# Mutating a nanobody against a DUF192 domain-containing protein

The target, a DUF192 domain-containing protein from Methylophilus, or possibly one domain of it: MKVMILHSQRTIVSTLNVAEGYFSRLRGLMFRKALNSGEGLLIKPCKQIHTHFMRFPIDAIFMDHKNVVIHIEHGLRPWKITPFYKQALSVLEVNQGCAVDINLGDTLEIVK

The starting binder, a nanobody: QVQLVESGGGLVQAGGSLRLSCAASGRIWGIIEMGWFRQAPGKERDIVAAIAILGKTTYYADSVKGRFTISRDNAKNTVYLQMNSLKPEDTAVYYCNALQILPKGGELRDSWGQGTQVTVSS

Predicted structure:
């Protein structure tokens, strides 16, 4: 699965993993040494994330039920917790810098 | 809500040891991780050590590996930080932290103690 920015058709994730189970959503990217180039993790449902036990910074993209971007954490460092975003339904986690061209209000498209 | 009470800080000579304790009380259900952060004057609060409650996974900052040990007493909901071979660079306020998942909606909450001063003299 891939993730693309709808308006520009740019691919931001070429290898998407999805965390939907309770434990997989809690674990997220904990204990991993890195995300591979083009890799992303979609956590769904999700309104808030933590980076405890993470080994690298990330960009975290918070989206509503229509995959519209409502908040972005750029360069979120390990050992942090984000605010709780009531309007969020999912969070896409990518390598730091991968969200630089994404703006609030953009729609992301998940493509098989 | 979770209340965290730190103890064990103080003044010690370089090369000495201290043991910090952090007791968790109140609404402790859903705590998934406890740990220690420290903040030296003019610096950001940084992770020192942490322990995941649902396993024996620990983390240590590179600056303390081999010198500090985090442990947990499950029966007392208490974590300890054994600090050996202390250096002046370890001088900071040490804060206990707990990460908790609330039962409704999966909201995350972190809790912080008031901090305990550790001062290492040369």
């Amino acid at each position: 699965m891939k993730v693309m920015i709808l308006h520009s058709q740019r691919t931001i994730v070429s290898t998407l993993n999805v965390a939907e189970g309770y434990f997989s959503r809690l674990r997220g990217l904990m204990f991993r040494k890195a995300l591979n180039s083009g890799e992303g993790l979609l956590i769904k449902p999700c309104k808030q994330i933590h980076t405890h036990f993470m080994r690298f910074p990330i960009d975290a993209i918070f989206m509503d039920h229509k995959n519209v971007v409502i908040h972005i954490e750029h360069g979120l460092r390990p050992w942090k917790i984000t605010p709780f975003y009531k309007q969020a339904l999912s969070v896409l986690e990518v390598n730091q810098g991968c969200a630089v061209d994404i703006n609030l209000g953009d729609t992301l498209e998940i493509v098989k | 809500q979770v209340q965290l009470v730190e103890s064990g800080g103080g003044l010690v000579q370089a090369g000495g040891s201290l043991r910090l304790s952090c007791a968790a009380s109140g609404r402790i259900w859903g705590i998934i991780e406890m740990g220690w952060f420290r903040q030296a004057p003019g610096k950001e609060r940084d992770i020192v050590a942490a322990i995941a409650i649902l396993g024996k996974t620990t983390y240590y900052a590179d600056s303390v590996k081999g010198r500090f040990t985090i442990s947990r007493d499950n029966a007392k909901n208490t974590v300890y930080l054994q600090m050996n071979s202390l250096k002046p660079e370890d001088t900071a306020v040490y804060y206990c932290n707990a990460l908790q998942i609330l039962p409704k909606g999966g909201e995350l909450r972190d809790s912080w103690g008031q901090g305990t001063q550790v001062t290492v003299s040369s």

Residues are numbered sequentially along each chain, without an antibody numbering scheme. All structures and outcomes here come from a prediction model, and real binding may differ.

The site consists mostly of target loops, plus helical Leu26. The binder's CDR1 and CDR2 gather around target Phe53, with CDR2 also reaching Phe31 and Trp79. Its framework meets target Trp79 and Arg77, while CDR3 lies across target Leu26, Gln48, Ile49, His50, His52, Ile81 and Phe84. Each round mutates the parent, the best binder so far.

## Round 1: p.Glu107Arg and p.Leu108Phe

True or false: with p.Glu107Arg and p.Leu108Phe, the binder no longer binds as well as the parent.

Result: False; it is predicted to bind better, and becomes the parent.

In CDR3, Arg107 rests on target Phe84, as glutamate did. Phe108 keeps leucine's backbone hydrogen bond to target Gln48 and its packing on His50 and Ile81, trading Gln48 and Ile49 packing for Leu26. Binder Ile101 shifts from target Leu26 to Tyr22. The broad ring may fill this patch better, though either mutation could be responsible.

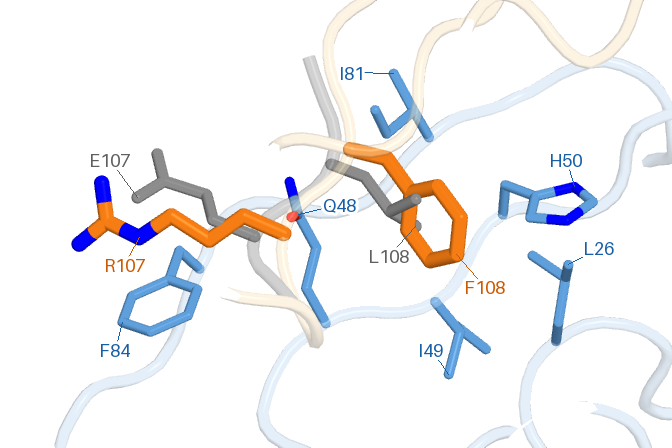
Binder p.Leu108Phe and p.Glu107Arg, old side chains gray and new orange, with target Leu26, His50, Ile81 and Phe84 in blue. Each close-up shows one of several predicted models, with close polar atoms joined by dashes; the description keeps to bonds found in a majority of the models.

## Round 2: p.Phe108His

Does p.Phe108His improve binding to the target?

Result: No, it makes predicted binding worse.

His108 keeps the backbone hydrogen bond but leaves target Leu26, reverting to leucine's contacts. Binder Ile101 loses target Tyr22, and binder Glu44 loses its salt bridge to target Arg77. A smaller, more polar ring probably suits this largely nonpolar patch less well.

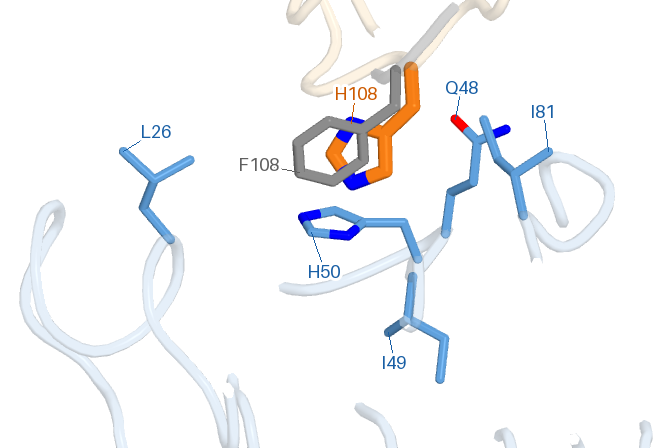
Binder p.Phe108His beside target Leu26, Gln48, His50 and Ile81.

## Round 3: p.Thr58Trp and p.Leu99Ser

After p.Thr58Trp and p.Leu99Ser, does the binder bind more or less avidly?

Result: Far less avidly, the model suggests.

CDR2 position 58 only grazes target Phe53 either way. In CDR3, Ser99 replaces leucine's packing on target His50 and His52 with a hydrogen bond to His52, while binder Glu33 loses its own bond to that histidine. Lost packing is the likelier cause, although tryptophan may contribute.

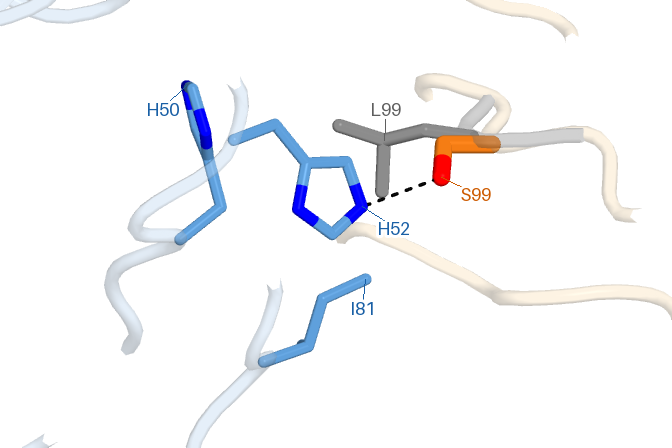
Binder p.Leu99Ser near target His50, His52 and Ile81.

## Round 4: p.Ile51Met, p.Leu99Arg and p.Ile101Thr

Do p.Ile51Met, p.Leu99Arg and p.Ile101Thr strengthen binding?

Result: No, predicted binding gets much weaker.

The model cannot place this binder reliably, so its contacts are unknown. In the parent, Ile51 just brushes target Phe53, Leu99 covers target His50 and His52, and Ile101 meets target Tyr22. Making both nonpolar CDR3 contacts polar or charged could be costly.

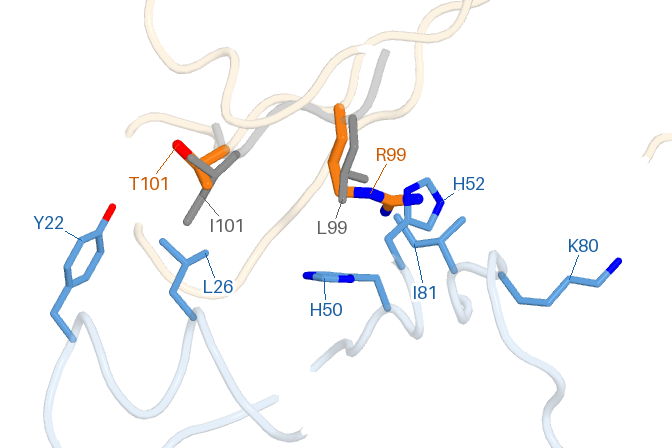
Binder p.Leu99Arg and p.Ile101Thr with target Tyr22, Leu26, His50 and His52.

## Round 5: p.Ala50Met and p.Leu99Ile

Any binding penalty from p.Ala50Met and p.Leu99Ile?

Result: Yes, a predicted penalty.

Met50 in CDR2 touches target Phe53 and Trp79, just as alanine does. Ile99 keeps target His52, against which binder Glu33 now also packs, but loses His50. Isoleucine's earlier branch may limit its reach, or methionine may crowd the aromatic rings.

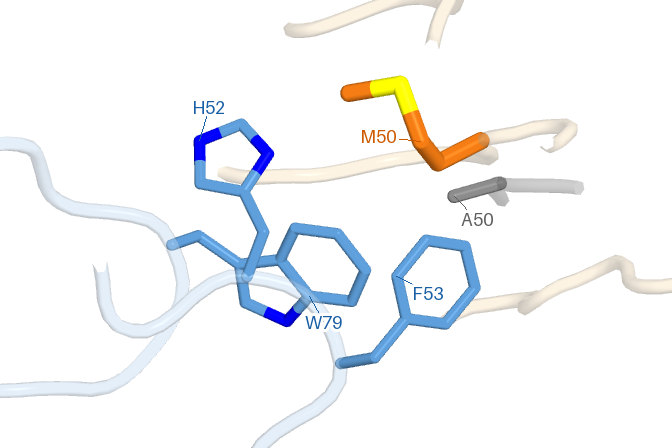
Binder p.Ala50Met with target His52, Phe53 and Trp79.

## Round 6: p.Thr57Asn, p.Gly106Asp and p.Arg109His

True or false: with p.Thr57Asn, p.Gly106Asp and p.Arg109His, the binder falls behind the parent.

Result: False; it is expected to bind about as well. The parent stays, as after any tie.

Asn57 retains threonine's contact with target Phe31. Before and after, position 106 only skims target Gln48 and Phe84, and position 109 skims Ile81, which may explain the tolerance. Binder Ile32 gains target Leu26, while the salt bridge to target Arg77 disappears.

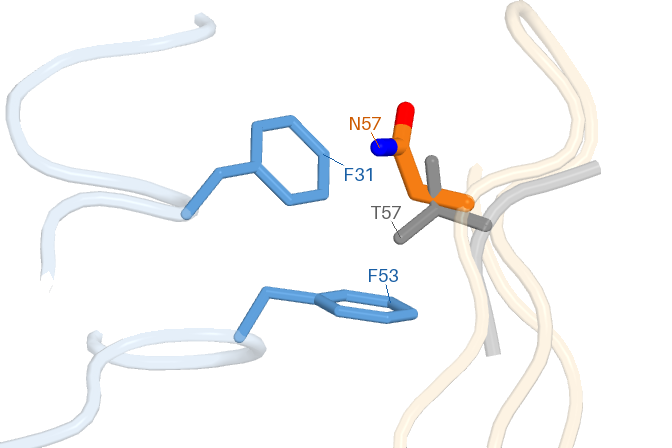
Binder p.Thr57Asn near target Phe31 and Phe53.

## Round 7: p.Thr57Ile

Does p.Thr57Ile improve binding?

Result: No, it is roughly neutral in the model.

Isoleucine leans on target Phe31 as threonine does. Extra hydrophobicity at this CDR2 position apparently buys nothing.

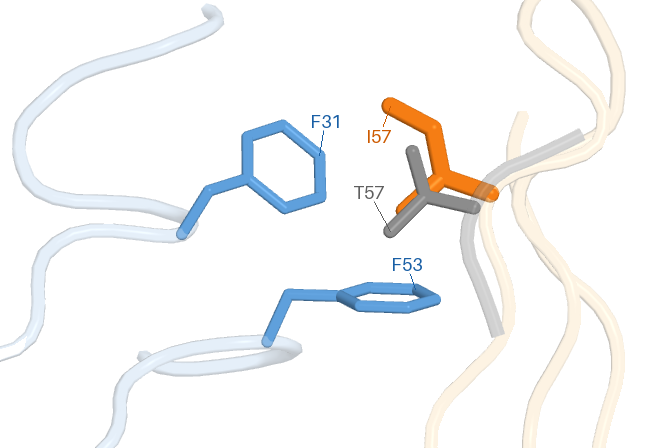
Binder p.Thr57Ile beside target Phe31 and Phe53.

## Round 8: p.Ala50Leu and p.Gly106Asn

After p.Ala50Leu and p.Gly106Asn, does the binder bind more or less avidly?

Result: Much less avidly, by prediction.

No trustworthy complex emerges. Peripheral position 106 accepts aspartate in round 6, so suspicion falls on Leu50, which may not fit where alanine nestles against target Phe53 and Trp79.

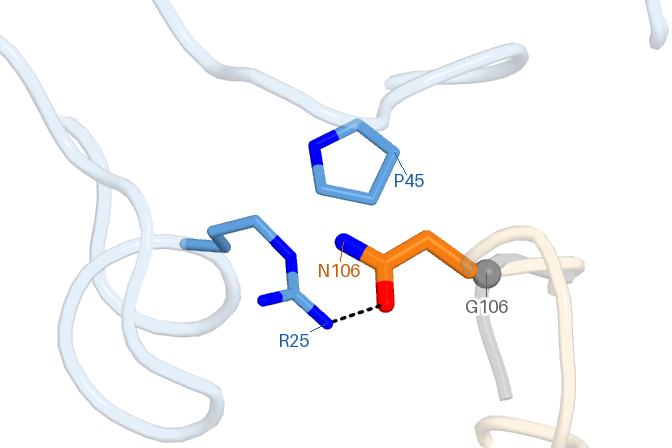
Binder p.Gly106Asn with target Arg25 and Pro45.

## Round 9: p.Glu33Gln, p.Ala50Ile and p.Leu99Gly

Do p.Glu33Gln, p.Ala50Ile and p.Leu99Gly strengthen binding?

Result: No, computed binding is far weaker.

The binder's placement is again uncertain. Gln33 in CDR1 neutralizes the hydrogen-bond partner of target His52, Ile50 adds bulk where alanine meets target Phe53 and Trp79, and Gly99 removes the side chain covering both target histidines. Their effects cannot be separated.

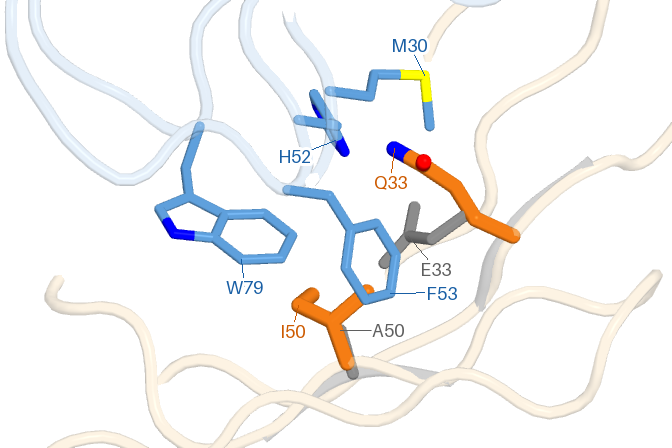
Binder p.Glu33Gln and p.Ala50Ile, laid onto the parent's pose, with target His52, Phe53 and Trp79.

## Round 10: p.Ile101Val and p.Arg107Val

Any binding penalty from p.Ile101Val and p.Arg107Val?

Result: None predicted, and no bonus either.

The shorter Val101 nearly lets go of target Tyr22, Val107 keeps arginine's contact with target Phe84, and binder Ile32 picks up target Leu26. Position 107 seems not to need a positive charge.

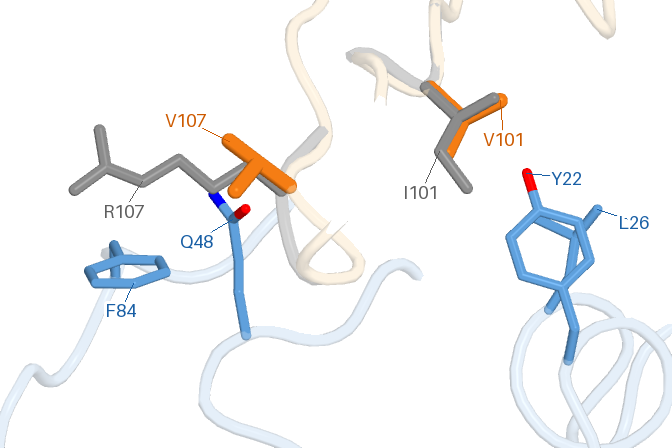
Binder p.Arg107Val and p.Ile101Val with target Tyr22, Leu26 and Phe84.

## Round 11: p.Tyr59Phe

True or false: with p.Tyr59Phe, the binder no longer matches the parent.

Result: False; modelled binding is about as good.

Both rings pack against target Phe53 and Trp79 from CDR2, so the tyrosine hydroxyl looks dispensable.

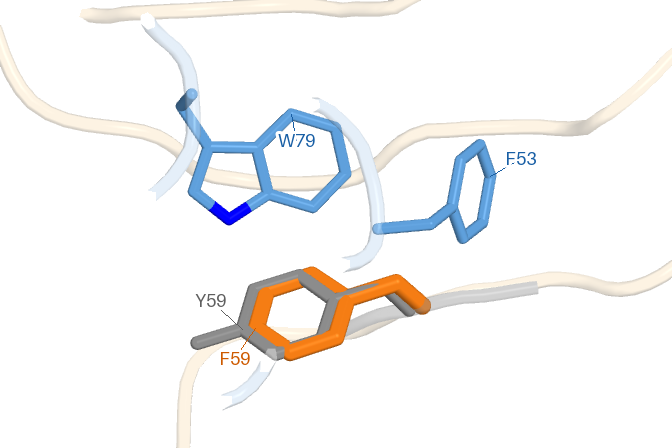
Binder p.Tyr59Phe against target Phe53 and Trp79.

## Round 12: p.Asp110Leu

Does p.Asp110Leu improve binding?

Result: No, the prediction is roughly neutral.

Aspartate hardly reaches target Ile81, whereas leucine packs against it. This sensible nonpolar pairing in CDR3 brings no evident benefit, and the contacts do not say why.

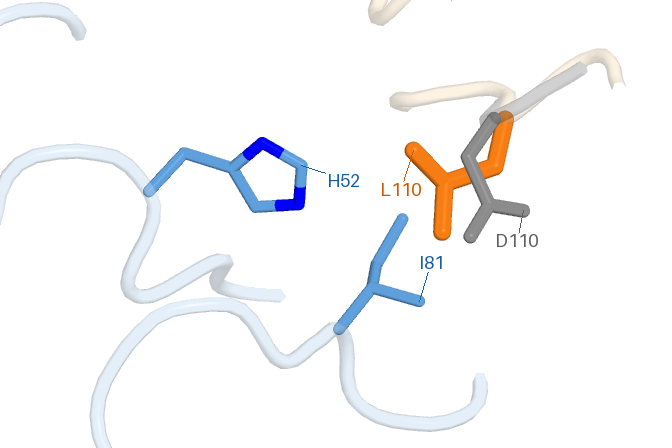
Binder p.Asp110Leu near target His52 and Ile81.

## Round 13: p.Tyr59Leu

After p.Tyr59Leu, does the binder bind more or less avidly?

Result: Less avidly, the model suggests.

Leucine still touches target Phe53 and Trp79. Since phenylalanine serves here and leucine falls short, a flat aromatic face probably matches those rings better.

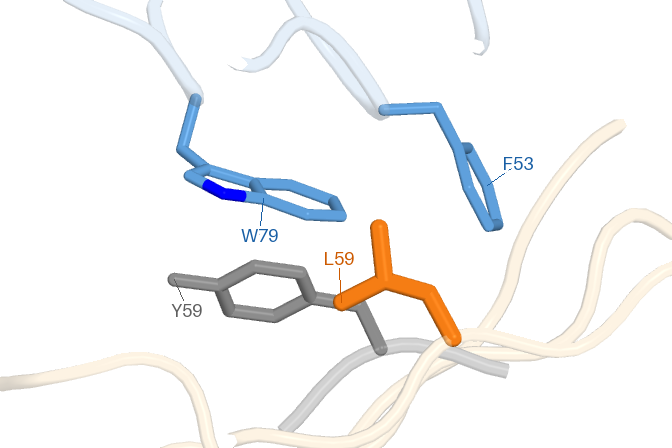
Binder p.Tyr59Leu against target Phe53 and Trp79.

## Round 14: p.Glu33Val

Does p.Glu33Val strengthen binding?

Result: Yes, it strengthens predicted binding, giving a new parent.

Valine exchanges glutamate's hydrogen bond to target His52 for packing on it, and keeps target Phe53. Burying a carboxylate means stripping away its water, a cost that the bond may not have repaid.

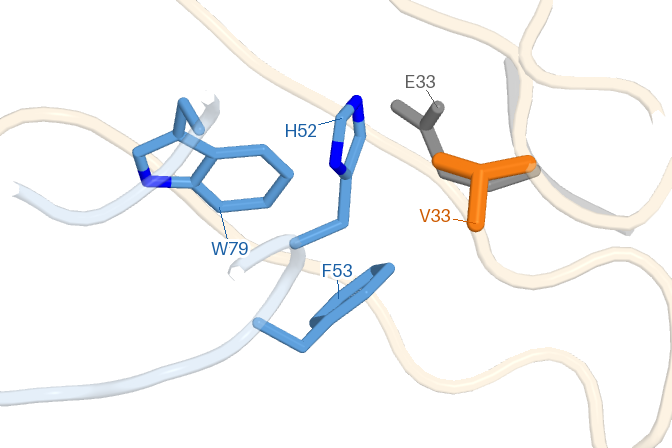
Binder p.Glu33Val with target His52, Phe53 and Trp79.

## Round 15: p.Ala52Val, p.Thr57Asn and p.Leu99Arg

Any binding penalty from p.Ala52Val, p.Thr57Asn and p.Leu99Arg?

Result: Yes, a large predicted penalty.

The model finds no convincing arrangement. Asn57, at the contact with target Phe31, is tolerated in round 6, whereas Arg99 also features in round 4's steep loss. Its long, charged side chain may fit poorly over the target histidines, though Val52, replacing alanine against target Phe53, cannot be cleared.

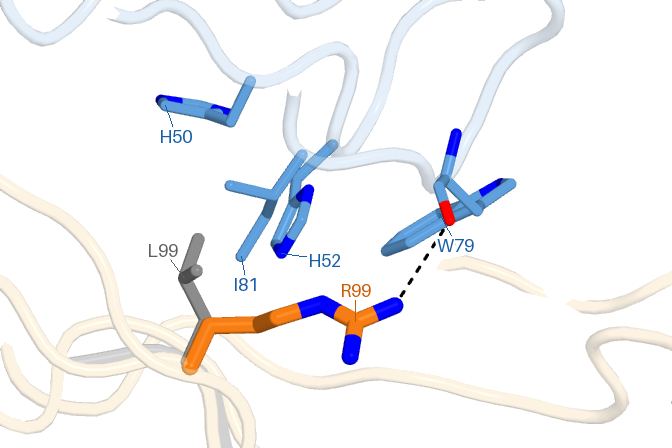
Binder p.Leu99Arg with target His50, His52, Trp79 and Ile81.

## Round 16: p.Ala52Gln and p.Ile101Arg

True or false: with p.Ala52Gln and p.Ile101Arg, the binder binds less well than the parent.

Result: False; predicted binding is about equal.

Gln52 keeps target Phe53 and adds Phe31, but binder Ala50 loses Phe53. Arg101 retains packing on target Tyr22, hydrogen-bonds to it and reaches Leu26, yet approaches the target's likewise positive Arg25. Gains and costs may cancel.

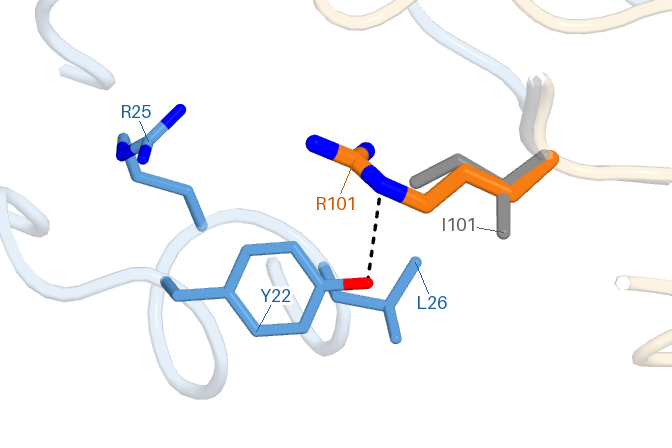
Binder p.Ile101Arg with target Tyr22, Arg25 and Leu26.

## Round 17: p.Thr57Ile

Does p.Thr57Ile improve binding now that the parent carries Val33?

Result: No, it remains roughly neutral in the model.

Either side chain simply touches target Phe31, again suggesting an undemanding position.

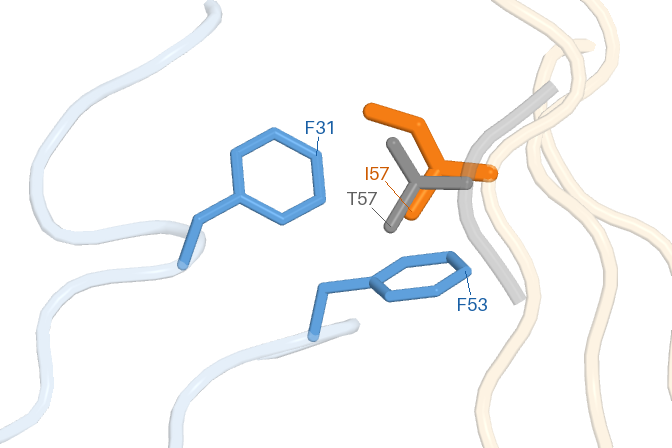
Binder p.Thr57Ile near target Phe31 and Phe53.

## Round 18: p.Ala52Leu, p.Asn97Lys and p.Asp110Leu

After p.Ala52Leu, p.Asn97Lys and p.Asp110Leu, does the binder bind more or less avidly?

Result: More avidly, by prediction, and this becomes the parent.

In CDR3, Asn97 scarcely meets target His52. The longer Lys97 packs on it and hydrogen-bonds both to it and to the backbone of target Trp79. Leu52 offers target Phe53 a larger nonpolar surface than alanine, and Leu110 contacts target Ile81, as aspartate does in the outgoing parent. Because Leu110 alone is neutral in round 12, Lys97 and Leu52 are likelier contributors, but neither is isolated.

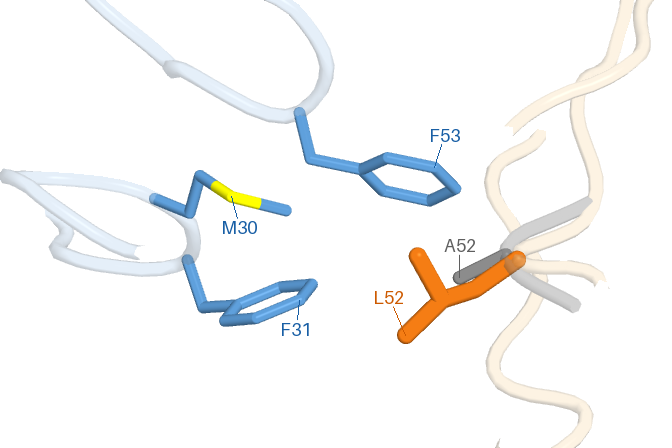
Binder p.Ala52Leu with target Met30, Phe31 and Phe53.

## Round 19: p.Lys97Phe and p.Leu99Thr

Do p.Lys97Phe and p.Leu99Thr strengthen binding?

Result: No, predicted binding gets weaker.

Phe97 packs on target Trp79 but cannot make lysine's hydrogen bonds. Thr99 keeps and hydrogen-bonds to target His52 and gains Ile81, but abandons His50. Binder Phe37 and Ala50 also lose target Trp79 and Phe53, respectively. Either mutation could account for the decline.

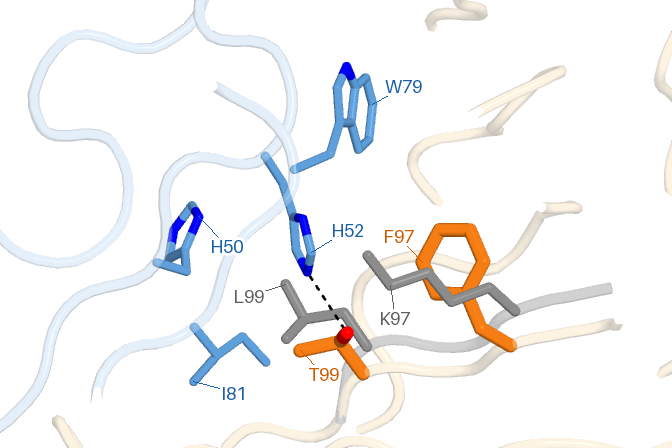
Binder p.Leu99Thr and p.Lys97Phe with target His50, His52, Trp79 and Ile81.

## The resulting design

The best design, from round 18, carries p.Glu33Val, p.Ala52Leu, p.Asn97Lys, p.Glu107Arg, p.Leu108Phe and p.Asp110Leu. It is predicted to bind far better than the starting nanobody, with a confidently modelled interface.

Its sequence: QVQLVESGGGLVQAGGSLRLSCAASGRIWGIIVMGWFRQAPGKERDIVAAILILGKTTYYADSVKGRFTISRDNAKNTVYLQMNSLKPEDTAVYYCKALQILPKGGRFRLSWGQGTQVTVSS

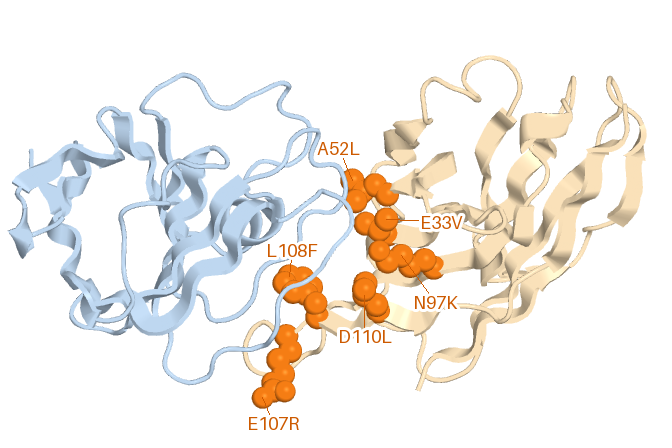
The whole final complex, target pale blue and binder pale orange, with side chains that differ from the start as orange spheres.

## What does this target want from a binder?

Around target His52, Phe53 and Trp79, the predictions favor close, largely nonpolar packing: valine over glutamate at binder position 33, and an aromatic ring over leucine at 59. The best design also presents Leu52, framework Phe37 and Ile47, and Glu44 opposite target Arg77.

In CDR3, they favor phenylalanine over histidine at 108, reaching target Leu26, His50 and Ile81, and Leu99 spanning target His50 and His52. A long hydrogen-bond donor, Lys97, appears to suit target His52 and the Trp79 backbone, though it is never tested alone.

Binder positions 57, 101, 107 and 110 look more forgiving. The predictions argue against enlarging Ala50 or replacing Leu99: every variant that does either fares worse, although each also carries other mutations.